# Designing an antibody against a HigA antidote protein

The target is a bacterial addiction module antidote protein of the HigA family, and the sequence used may be just one domain of it.

Target sequence: MIPKERRPTHPGEILLEEFLKPMGMSQVELARKMKVPIQRINTLINGKRDMTAETAVLLSAVLKTSPEFWMNLQVANDL

The binder is an antibody Fv, made of paired heavy and light variable domains.

Starting design: VH: QVQLQQSGTELVMPGASVKMSCKASGYTFTLSRMHWVKQRPGQGLEWIGSILPVNGIASHNEKFKGKATLTVDESSSTAYMQLSSLTSEDSAVYFCSRQLLVRRYLDYWGQGTSVTVSS VL: DIVLTQSPAILSVSPGERVSFSCRASQNINNDLHWYQQRTNESPRLIIKYANQLESGIPSRFSGSGSGTDFTLSINSVESEDIADYYCQQLDSGKITFGGGTKLELK

Computed backbone of the complex, before any changes:
């Protein structure tokens, strides 16, 4: 029997722990660069909202990823 | 099948540089972070740094800034580490190891690259 | 930075004995503590993830416990193939810390 693995980390937590913290970028600074309200970033990071295609596009421009990167992480979380 | 294949043993002179590789296969390279770990003979594991293949941004243990340079080639799914200004303290086995971004552990490890800095 | 302190440095045991390895974190890390086994001349191998979850393919004699700052790896009945070095690991803000390791050896 293969052990059931722990749920994949939410894309918001990945954004915080793997991008913002290592880069030294604040949530306020990210929101400013994305031109979105800080609440939108906060709720994503706290797992209270899912990654959307619009948000993925905005994040990709700031963090130099593809939008598909963020959507792939959200797909892994929903499964 | 996930594999991390590291380049071969290096015997080098003090003061030189060496660049080693870690070729990843069997998974989506950009959905992970690649870590590099040093182990001197008879010693423990020491984290050097890591790199995000998706955007090429590296993070370093402060001790290794200036010593180690981390890069990736996304098209070949290969991570690289260059060590500069080699001394006998750099003689060690160097591992690459994968962290899926949805996890916080290192689930696959390369076989290690042994570097010997001759005196 | 988060420091992981492993103790003792060396465990000497006879086959069949139960052993426990300690890892203590300098601050609360919830359950984000993972254990690795490294046999002589081999790469490290993940054995326990998230404090208490056994990695696939690892014998059931291995188990993990703890949360917060105090973590324990246990081997119920040591076998000769378990002779290795054991390391704990945490990840925070893209940075990894390993404990100093505990060597398991036969008496």
């Amino acid at each position: 029997m293969i052990p059931k693995e722990r749920r994949p980390t939410h894309p918001g937590e990945i954004l915080l722990e793997e991008f913002l913290k290592p880069m030294g970028m604040s949530q306020v600074e990210l929101a400013r660069k994305m031109k979105v309200p800080i609440q939108r970033i906060n709720t994503l990071i706290n797992g209270k909202r899912d990654m959307t295609a619009e948000t993925a596009v905005l994040l990709s421009a700031v963090l130099k990823t593809s939008p598909e990167f963020w959507m792939n992480l959200q797909v892994a979380n929903d499964l | 099948q996930v594999q991390l294949q590291q380049s071969g043993t290096e015997l080098v002179m003090p003061g030189a540089s060496v660049k080693m590789s870690c070729k990843a296969s069997g998974y989506t390279f950009t959905l992970s972070r690649m870590h590099w770990v040093k182990q001197r003979p008879g010693q423990g594991l020491e984290w050097i740094g890591s790199i995000l293949p998706v955007n090429g941004i590296a993070s370093h243990n402060e001790k290794f800034k200036g010593k180690a340079t981390l890069t990736v080639d996304e098209s070949s799914s290969t991570a690289y580490m260059q060590l500069s200004s080699l001394t006998s303290e750099d003689s060690a086995v160097y591992f690459c190891s994968r962290q899926l971004l949805v996890r916080r552990y290192l689930d696959y490890w390369g076989q290690g690259t042994s570097v010997t800095v001759s005196s | 930075d988060i420091v992981l302190t492993q103790s003792p440095a060396i465990l000497s045991v006879s086959p069949g004995e139960r052993v426990s390895f300690s890892c203590r974190a300098s601050q609360n890390i919830n359950n984000d503590l993972h254990w690795y086994q490294q046999r002589t001349n081999e790469s490290p191998r993940l054995i326990i993830k998230y404090a208490n979850q056994l990695e696939s393919g690892i014998p059931s004699r291995f188990s993990g416990s703890g949360s917060g700052t105090d973590f324990t790896l246990s081997i119920n009945s040591v076998e000769s193939e378990d002779i290795a070095d054991y390391y704990c690991q945490q990840l925070d803000s893209g940075k990894i810390t390993f404990g100093g390791g505990t060597k398991l050896e036969l008496k």

The site is mostly helical. It combines acidic residues (Glu13, Glu17, Glu18) with hydrophobic ones (Ile14, Phe19, Pro22, Met23, Phe69), while loops supply Arg6, Thr9, Lys64 and Thr65.

Binder residues are labelled heavy or light, and all others belong to the target. Numbering runs sequentially along each chain and follows no antibody scheme. However plausible they look, all structures and binding effects here are computed, not measured.

## Design 1

The starting design, our first running best, receives light Tyr50Asn in CDR-L2, where the tyrosine rests against Arg6. The result is a predicted gain, and the mutation is kept. The asparagine only grazes Arg6, while heavy Asn55 moves its hydrogen bond from the backbone of Leu63 to that of Glu18. The benefit may come indirectly from this resettling.

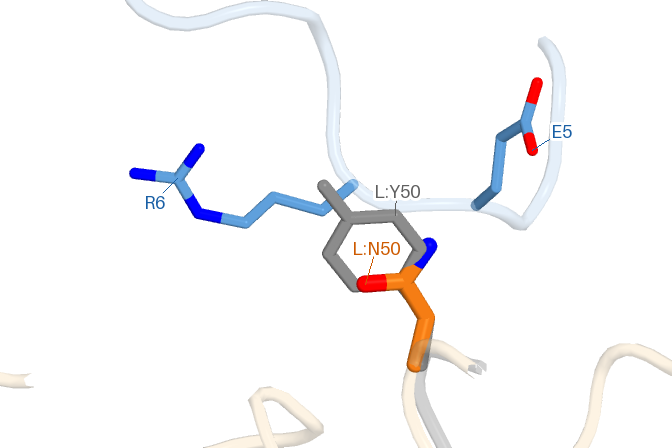
Light Tyr50Asn near target Glu5 and Arg6 (blue), with the old side chain gray, the new one orange and the old binder overlaid on the new pose. Each close-up shows one of several predicted models, with close polar atoms joined by dashes; a bond that most other predictions lack is treated as absent in the text.

## Design 2

Light Gly94Tyr adds a ring at a CDR-L3 position with no stable target contact. This brings a predicted loss. The tyrosine reaches Lys21 and Pro22, but heavy Leu52 and heavy Asn55 lose contacts with Glu18, a trade that may be unfavorable in this background.

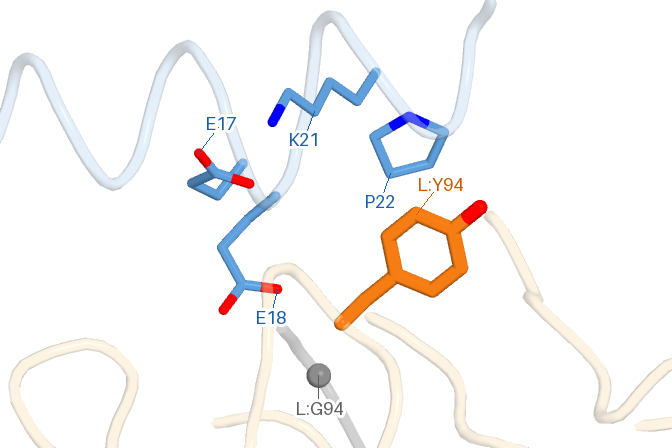
Light Gly94Tyr beside target Glu17, Glu18, Lys21 and Pro22.

## Design 3

Heavy Leu31Ile alters a CDR-H1 residue touching Phe69, Asn72 and Leu73, and heavy Val54Arg alters a CDR-H2 residue touching Phe19, Thr65 and Phe69. The predicted loss is large. No reliable pose emerges, so a poor fit for the long, charged arginine among aromatic rings is only a guess.

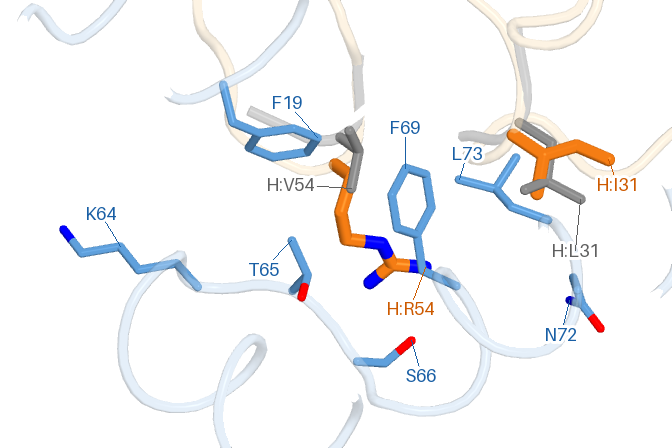
Heavy Leu31Ile and heavy Val54Arg with target Phe19, Thr65, Phe69 and Leu73.

## Design 4

In CDR-H3, heavy Leu101Arg replaces a leucine lying against Glu18 and Phe69. A predicted loss follows. The antibody adopts a different pose, with the arginine against Ile14. Despite the nearby glutamate, this spot probably prefers a nonpolar group.

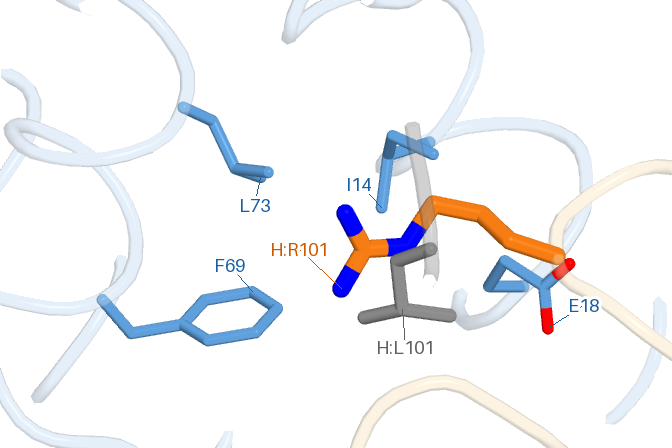
Heavy Leu101Arg among target Ile14, Glu18, Phe69 and Leu73.

## Design 5

Heavy Leu31Ile now comes alone, changing the leucine that meets Phe69, Asn72 and Leu73. It gives a predicted loss. Isoleucine branches closer to the backbone and merely brushes Phe69, so it seems to fit this pose less well. The larger loss in design 3 suggests that heavy Val54Arg did additional harm.

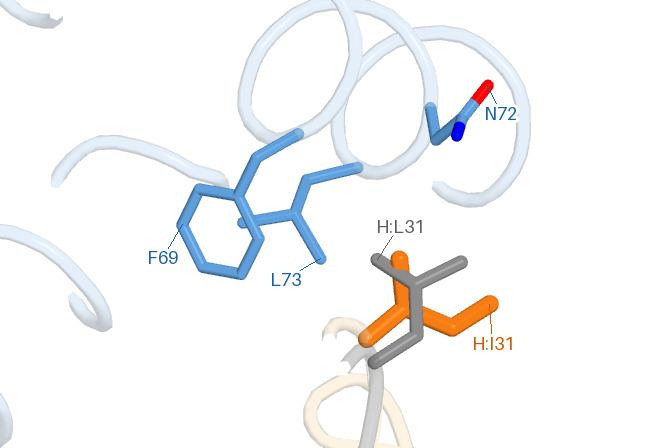
Heavy Leu31Ile beside target Phe69, Asn72 and Leu73.

## Design 6

Heavy Leu101Phe enlarges the residue touching Glu18 and Phe69, while light Gly94Tyr again replaces the unengaged glycine. Together they yield a predicted gain and become the running best.

The pose shifts: phenylalanine contacts Ile14, Glu18 and Phe69, tyrosine meets Lys21 and Pro22, and heavy Leu31 draws away from Phe69 and Asn72. Only the phenylalanine separates this from design 2, so it helps in this pairing, probably by covering more hydrophobic surface.

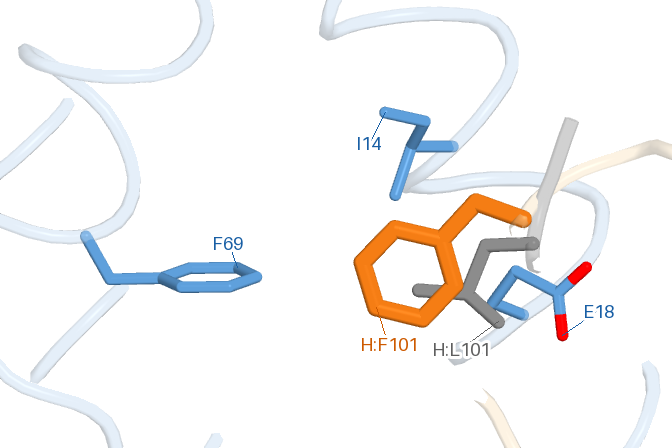
Heavy Leu101Phe with target Ile14, Glu18 and Phe69, the old binder overlaid on the new pose.

## Design 7

Heavy Ile57Asp puts an acid in CDR-H2 where isoleucine leans on Met23. Predicted binding is about unchanged, and the isoleucine stays. Aspartate hardly reaches Met23, but heavy Leu31 regains Phe69, which may compensate.

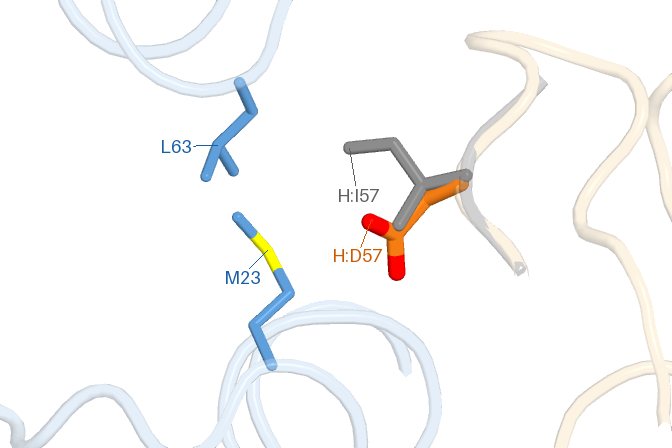
Heavy Ile57Asp near target Met23 and Leu63.

## Design 8

Heavy Arg103Tyr removes a CDR-H3 arginine that hydrogen-bonds to the Glu5 backbone. The outcome is a predicted loss. Tyrosine settles against Arg6, which apparently does not make up for the missing bond or positive charge.

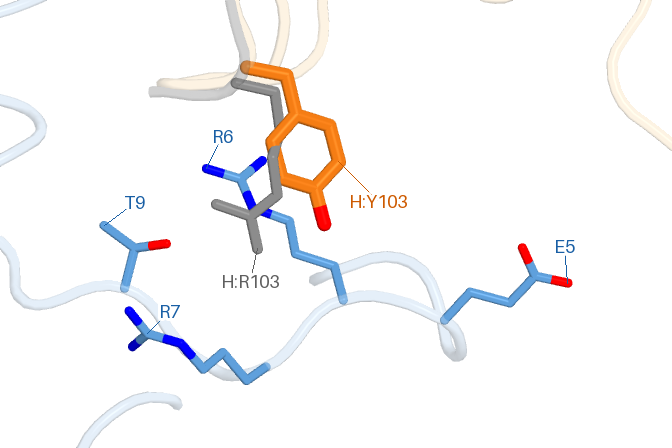
Heavy Arg103Tyr with target Glu5, Arg6, Arg7 and Thr9.

## Design 9

Heavy Tyr105Arg changes a CDR-H3 residue that skims Glu5, and light Lys49Arg changes a framework residue salt-bridged to it. There is no clear predicted gain or loss, so neither is kept. Heavy Arg105 takes over the bridge while light Arg49 makes only faint contact, suggesting an even exchange.

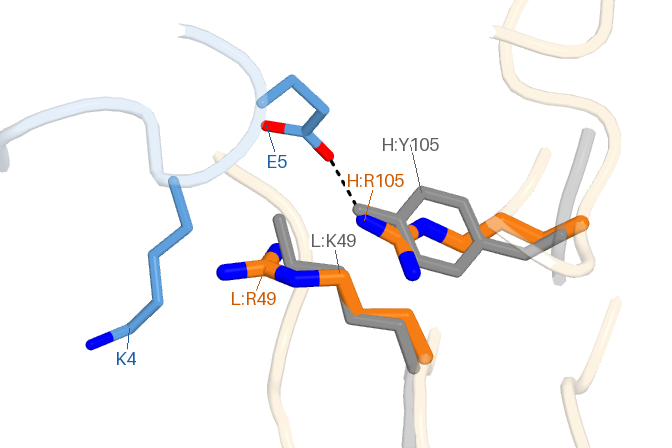
Heavy Tyr105Arg and light Lys49Arg near target Lys4 and Glu5.

## Design 10

Heavy Leu31Asn replaces a leucine now only brushing Phe69 and Leu73, and heavy Gln99Lys replaces a CDR-H3 glutamine hydrogen-bonded to Glu18. The pair produces a predicted gain and is carried forward. Asparagine remains peripheral, whereas lysine forms a salt bridge with Glu18. Charge pairing is a plausible cause, though neither mutation is tested alone.

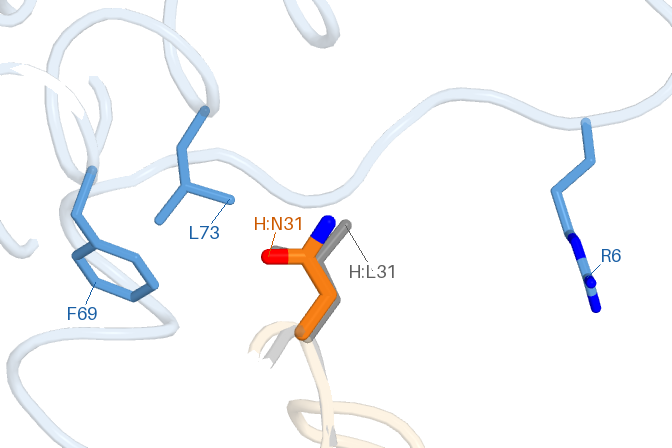
Heavy Leu31Asn with target Arg6, Phe69 and Leu73.

## Design 11

Heavy Ser59Thr and light Tyr94Arg change two neighbors of Pro22: the CDR-H2 serine bonds to its backbone, and the tyrosine lies against it. This is a predicted loss. Arginine keeps touching Pro22, but threonine lacks the hydrogen bond and heavy Ile57 leaves Met23. Either mutation could be loosening this edge.

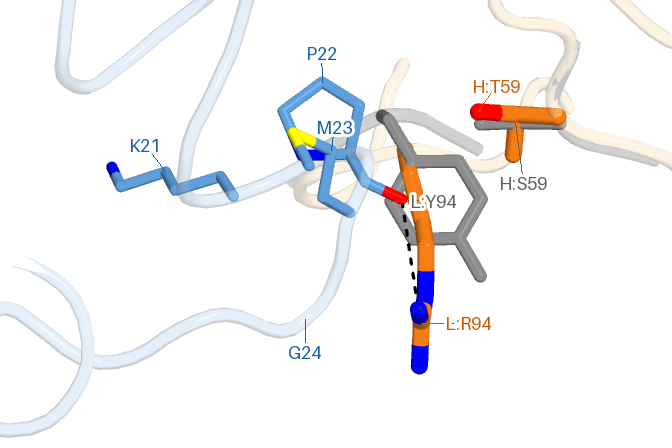
Heavy Ser59Thr and light Tyr94Arg around target Lys21, Pro22 and Met23.

## Design 12

Heavy Val54Phe enlarges the residue nestled against Phe19, Thr65 and Phe69, while heavy Ile57Leu reshapes the one on Met23. A large predicted loss results. Leucine retains Met23, but phenylalanine misses Phe19, and neighboring contacts with Lys64 and Pro22 disappear. The ring may be too bulky, although its effect is not isolated.

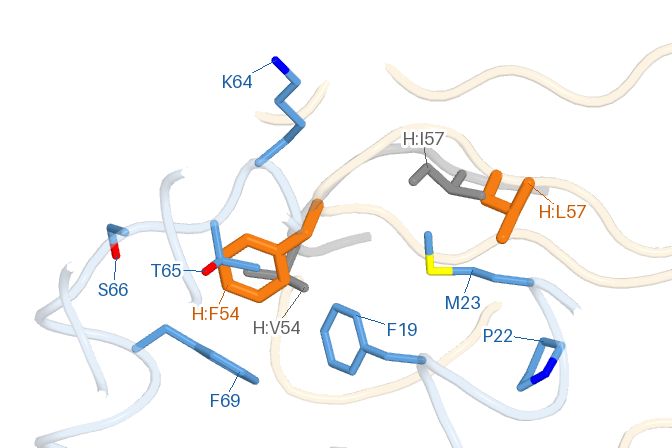
Heavy Val54Phe and heavy Ile57Leu with target Phe19, Met23, Thr65 and Phe69.

## Design 13

Heavy Asn55Val replaces a CDR-H2 asparagine that bonds to the Leu63 backbone and touches Lys64. The prediction is roughly level, and the running best stands. Valine lies against Phe19 and Thr65 instead, so nonpolar contact may offset the lost hydrogen bonding.

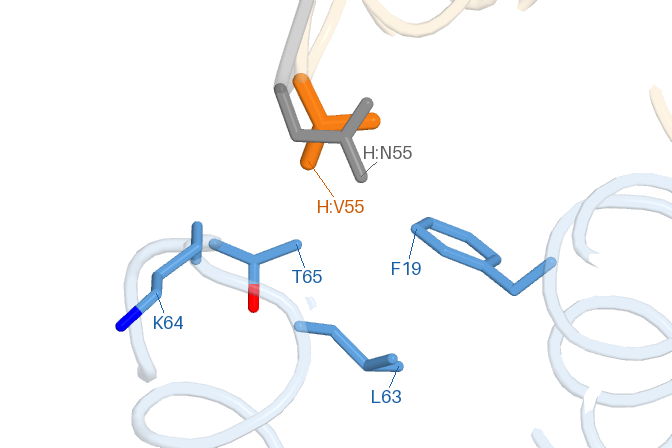
Heavy Asn55Val beside target Phe19, Leu63, Lys64 and Thr65.

## Design 14

Heavy Asn55Ser shortens that same partner of Leu63 and Lys64, and heavy Phe101Asp removes the ring on Ile14, Glu18 and Phe69. The design suffers a large predicted loss. Serine makes only glancing contacts, and aspartate hydrogen-bonds to Thr9. Giving up hydrophobic contact while adding negative charge near Glu18 probably hurts, though the serine may contribute.

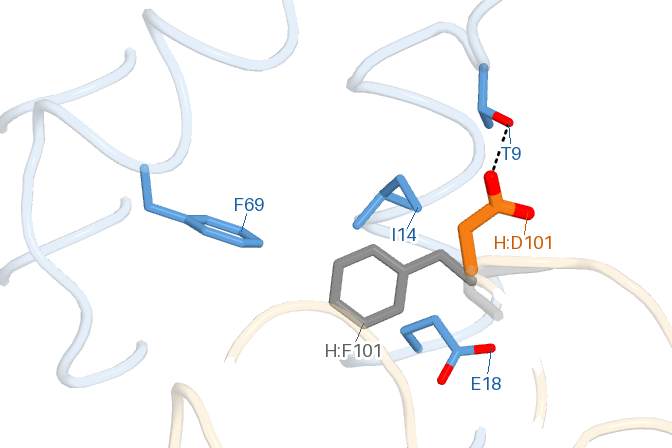
Heavy Phe101Asp among target Thr9, Ile14, Glu18 and Phe69.

## Design 15

Heavy Val54Lys is a single mutation of the valine touching Phe19, Thr65 and Phe69. It leads to a predicted loss. Lysine gains a hydrogen bond to Ser66 but loses Phe19, suggesting that a compact, nonpolar fit is worth more here.

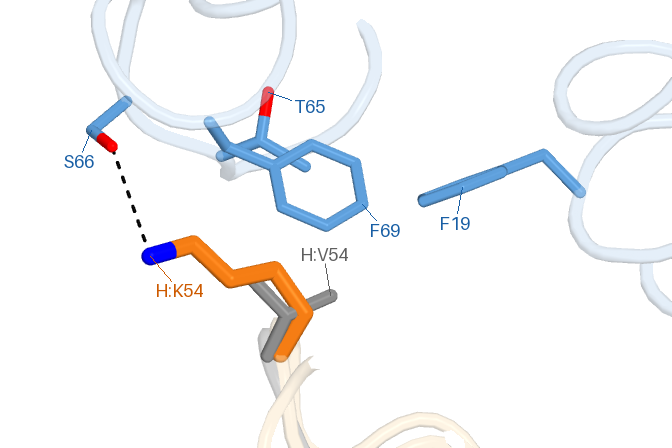
Heavy Val54Lys with target Phe19, Thr65, Ser66 and Phe69.

## Design 16

Heavy Arg104Ile removes a CDR-H3 arginine that pairs with Glu17 but sits near positively charged Lys21, and light Tyr94Leu replaces the ring on Pro22. The combination shows a predicted loss. Leucine still meets Pro22, while isoleucine finds no lasting partner. The salt bridge may matter more than any repulsion from Lys21.

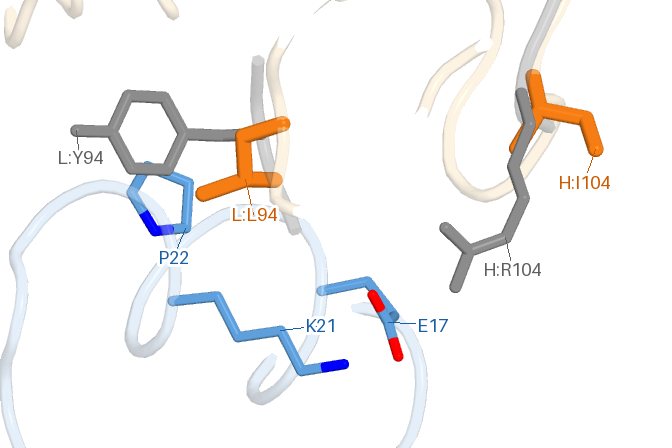
Heavy Arg104Ile and light Tyr94Leu near target Glu17, Lys21 and Pro22.

## Design 17

Heavy Phe101His changes the ring on Ile14, Glu18 and Phe69, and heavy Arg104Asn changes the partner of Glu17. Together they bring a predicted loss. Histidine keeps the ring's contacts, but asparagine makes no stable ones. The missing salt bridge, the more polar ring or both could be responsible.

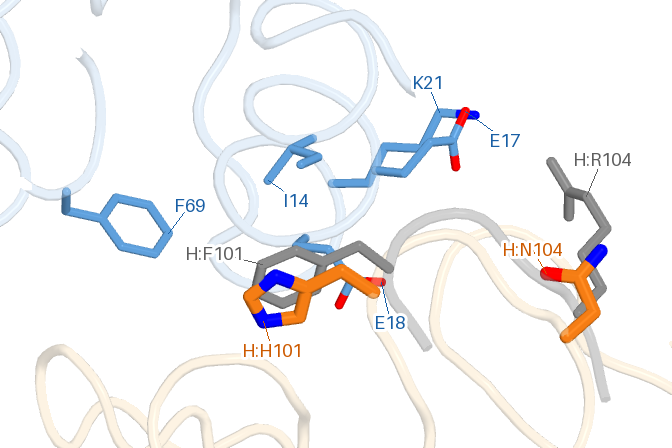
Heavy Phe101His and heavy Arg104Asn with target Ile14, Glu17, Glu18 and Phe69.

## Design 18

Heavy Val54Ile adds a carbon to the residue on Phe19, Thr65 and Phe69, while heavy Arg103Lys replaces an arginine now close to like-charged Arg6. Predicted binding holds about steady, and neither is adopted. Isoleucine preserves the valine's contacts and lysine has no regular partner, so these conservative changes seem to disturb little.

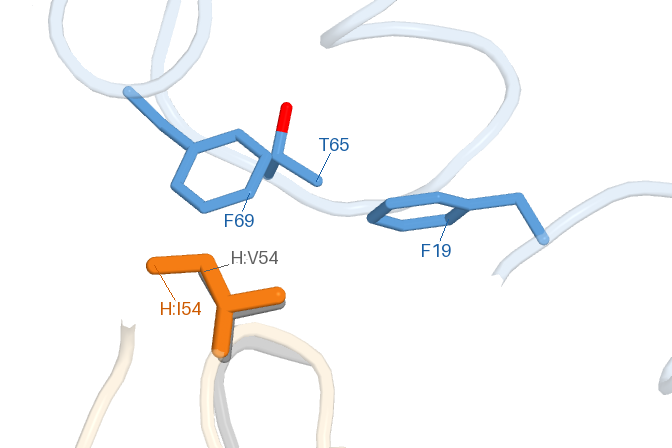
Heavy Val54Ile beside target Phe19, Thr65 and Phe69.

## What this target wants from a binder

The best overall is design 10, a large predicted gain over the start, with a confidently modelled interface. It carries heavy Leu31Asn, heavy Gln99Lys, heavy Leu101Phe, light Tyr50Asn and light Gly94Tyr.

Final design: VH: QVQLQQSGTELVMPGASVKMSCKASGYTFTNSRMHWVKQRPGQGLEWIGSILPVNGIASHNEKFKGKATLTVDESSSTAYMQLSSLTSEDSAVYFCSRKLFVRRYLDYWGQGTSVTVSS VL: DIVLTQSPAILSVSPGERVSFSCRASQNINNDLHWYQQRTNESPRLIIKNANQLESGIPSRFSGSGSGTDFTLSINSVESEDIADYYCQQLDSYKITFGGGTKLELK

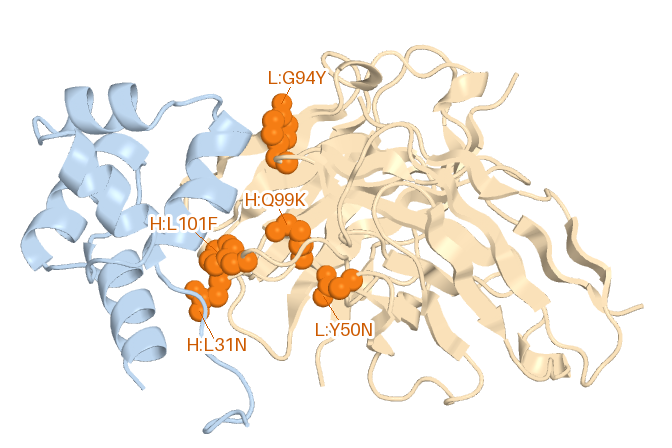
The final complex, with the target pale blue, the binder pale orange and side chains that differ from the start as orange spheres.

The predictions favor positive charges placed against the acidic helix: heavy Arg33 and heavy Lys99 at Glu18, and heavy Arg104 at Glu17. They also favor hydrophobic side chains sized to their spots, with phenylalanine at heavy 101 against Ile14 and Phe69, and compact valine or isoleucine at heavy 54 against Phe19, Thr65 and Phe69.

At the edge, heavy Ser59 and light Tyr94 hold Pro22, although the tyrosine gives no predicted gain alone. Heavy 55 and heavy 57 each tolerate a change of chemistry.

The predictions argue against charge at heavy 54 or heavy 101. Less directly, since the evidence comes from paired mutations, they also disfavor a bulky ring at heavy 54 and giving up the salt bridge to Glu17.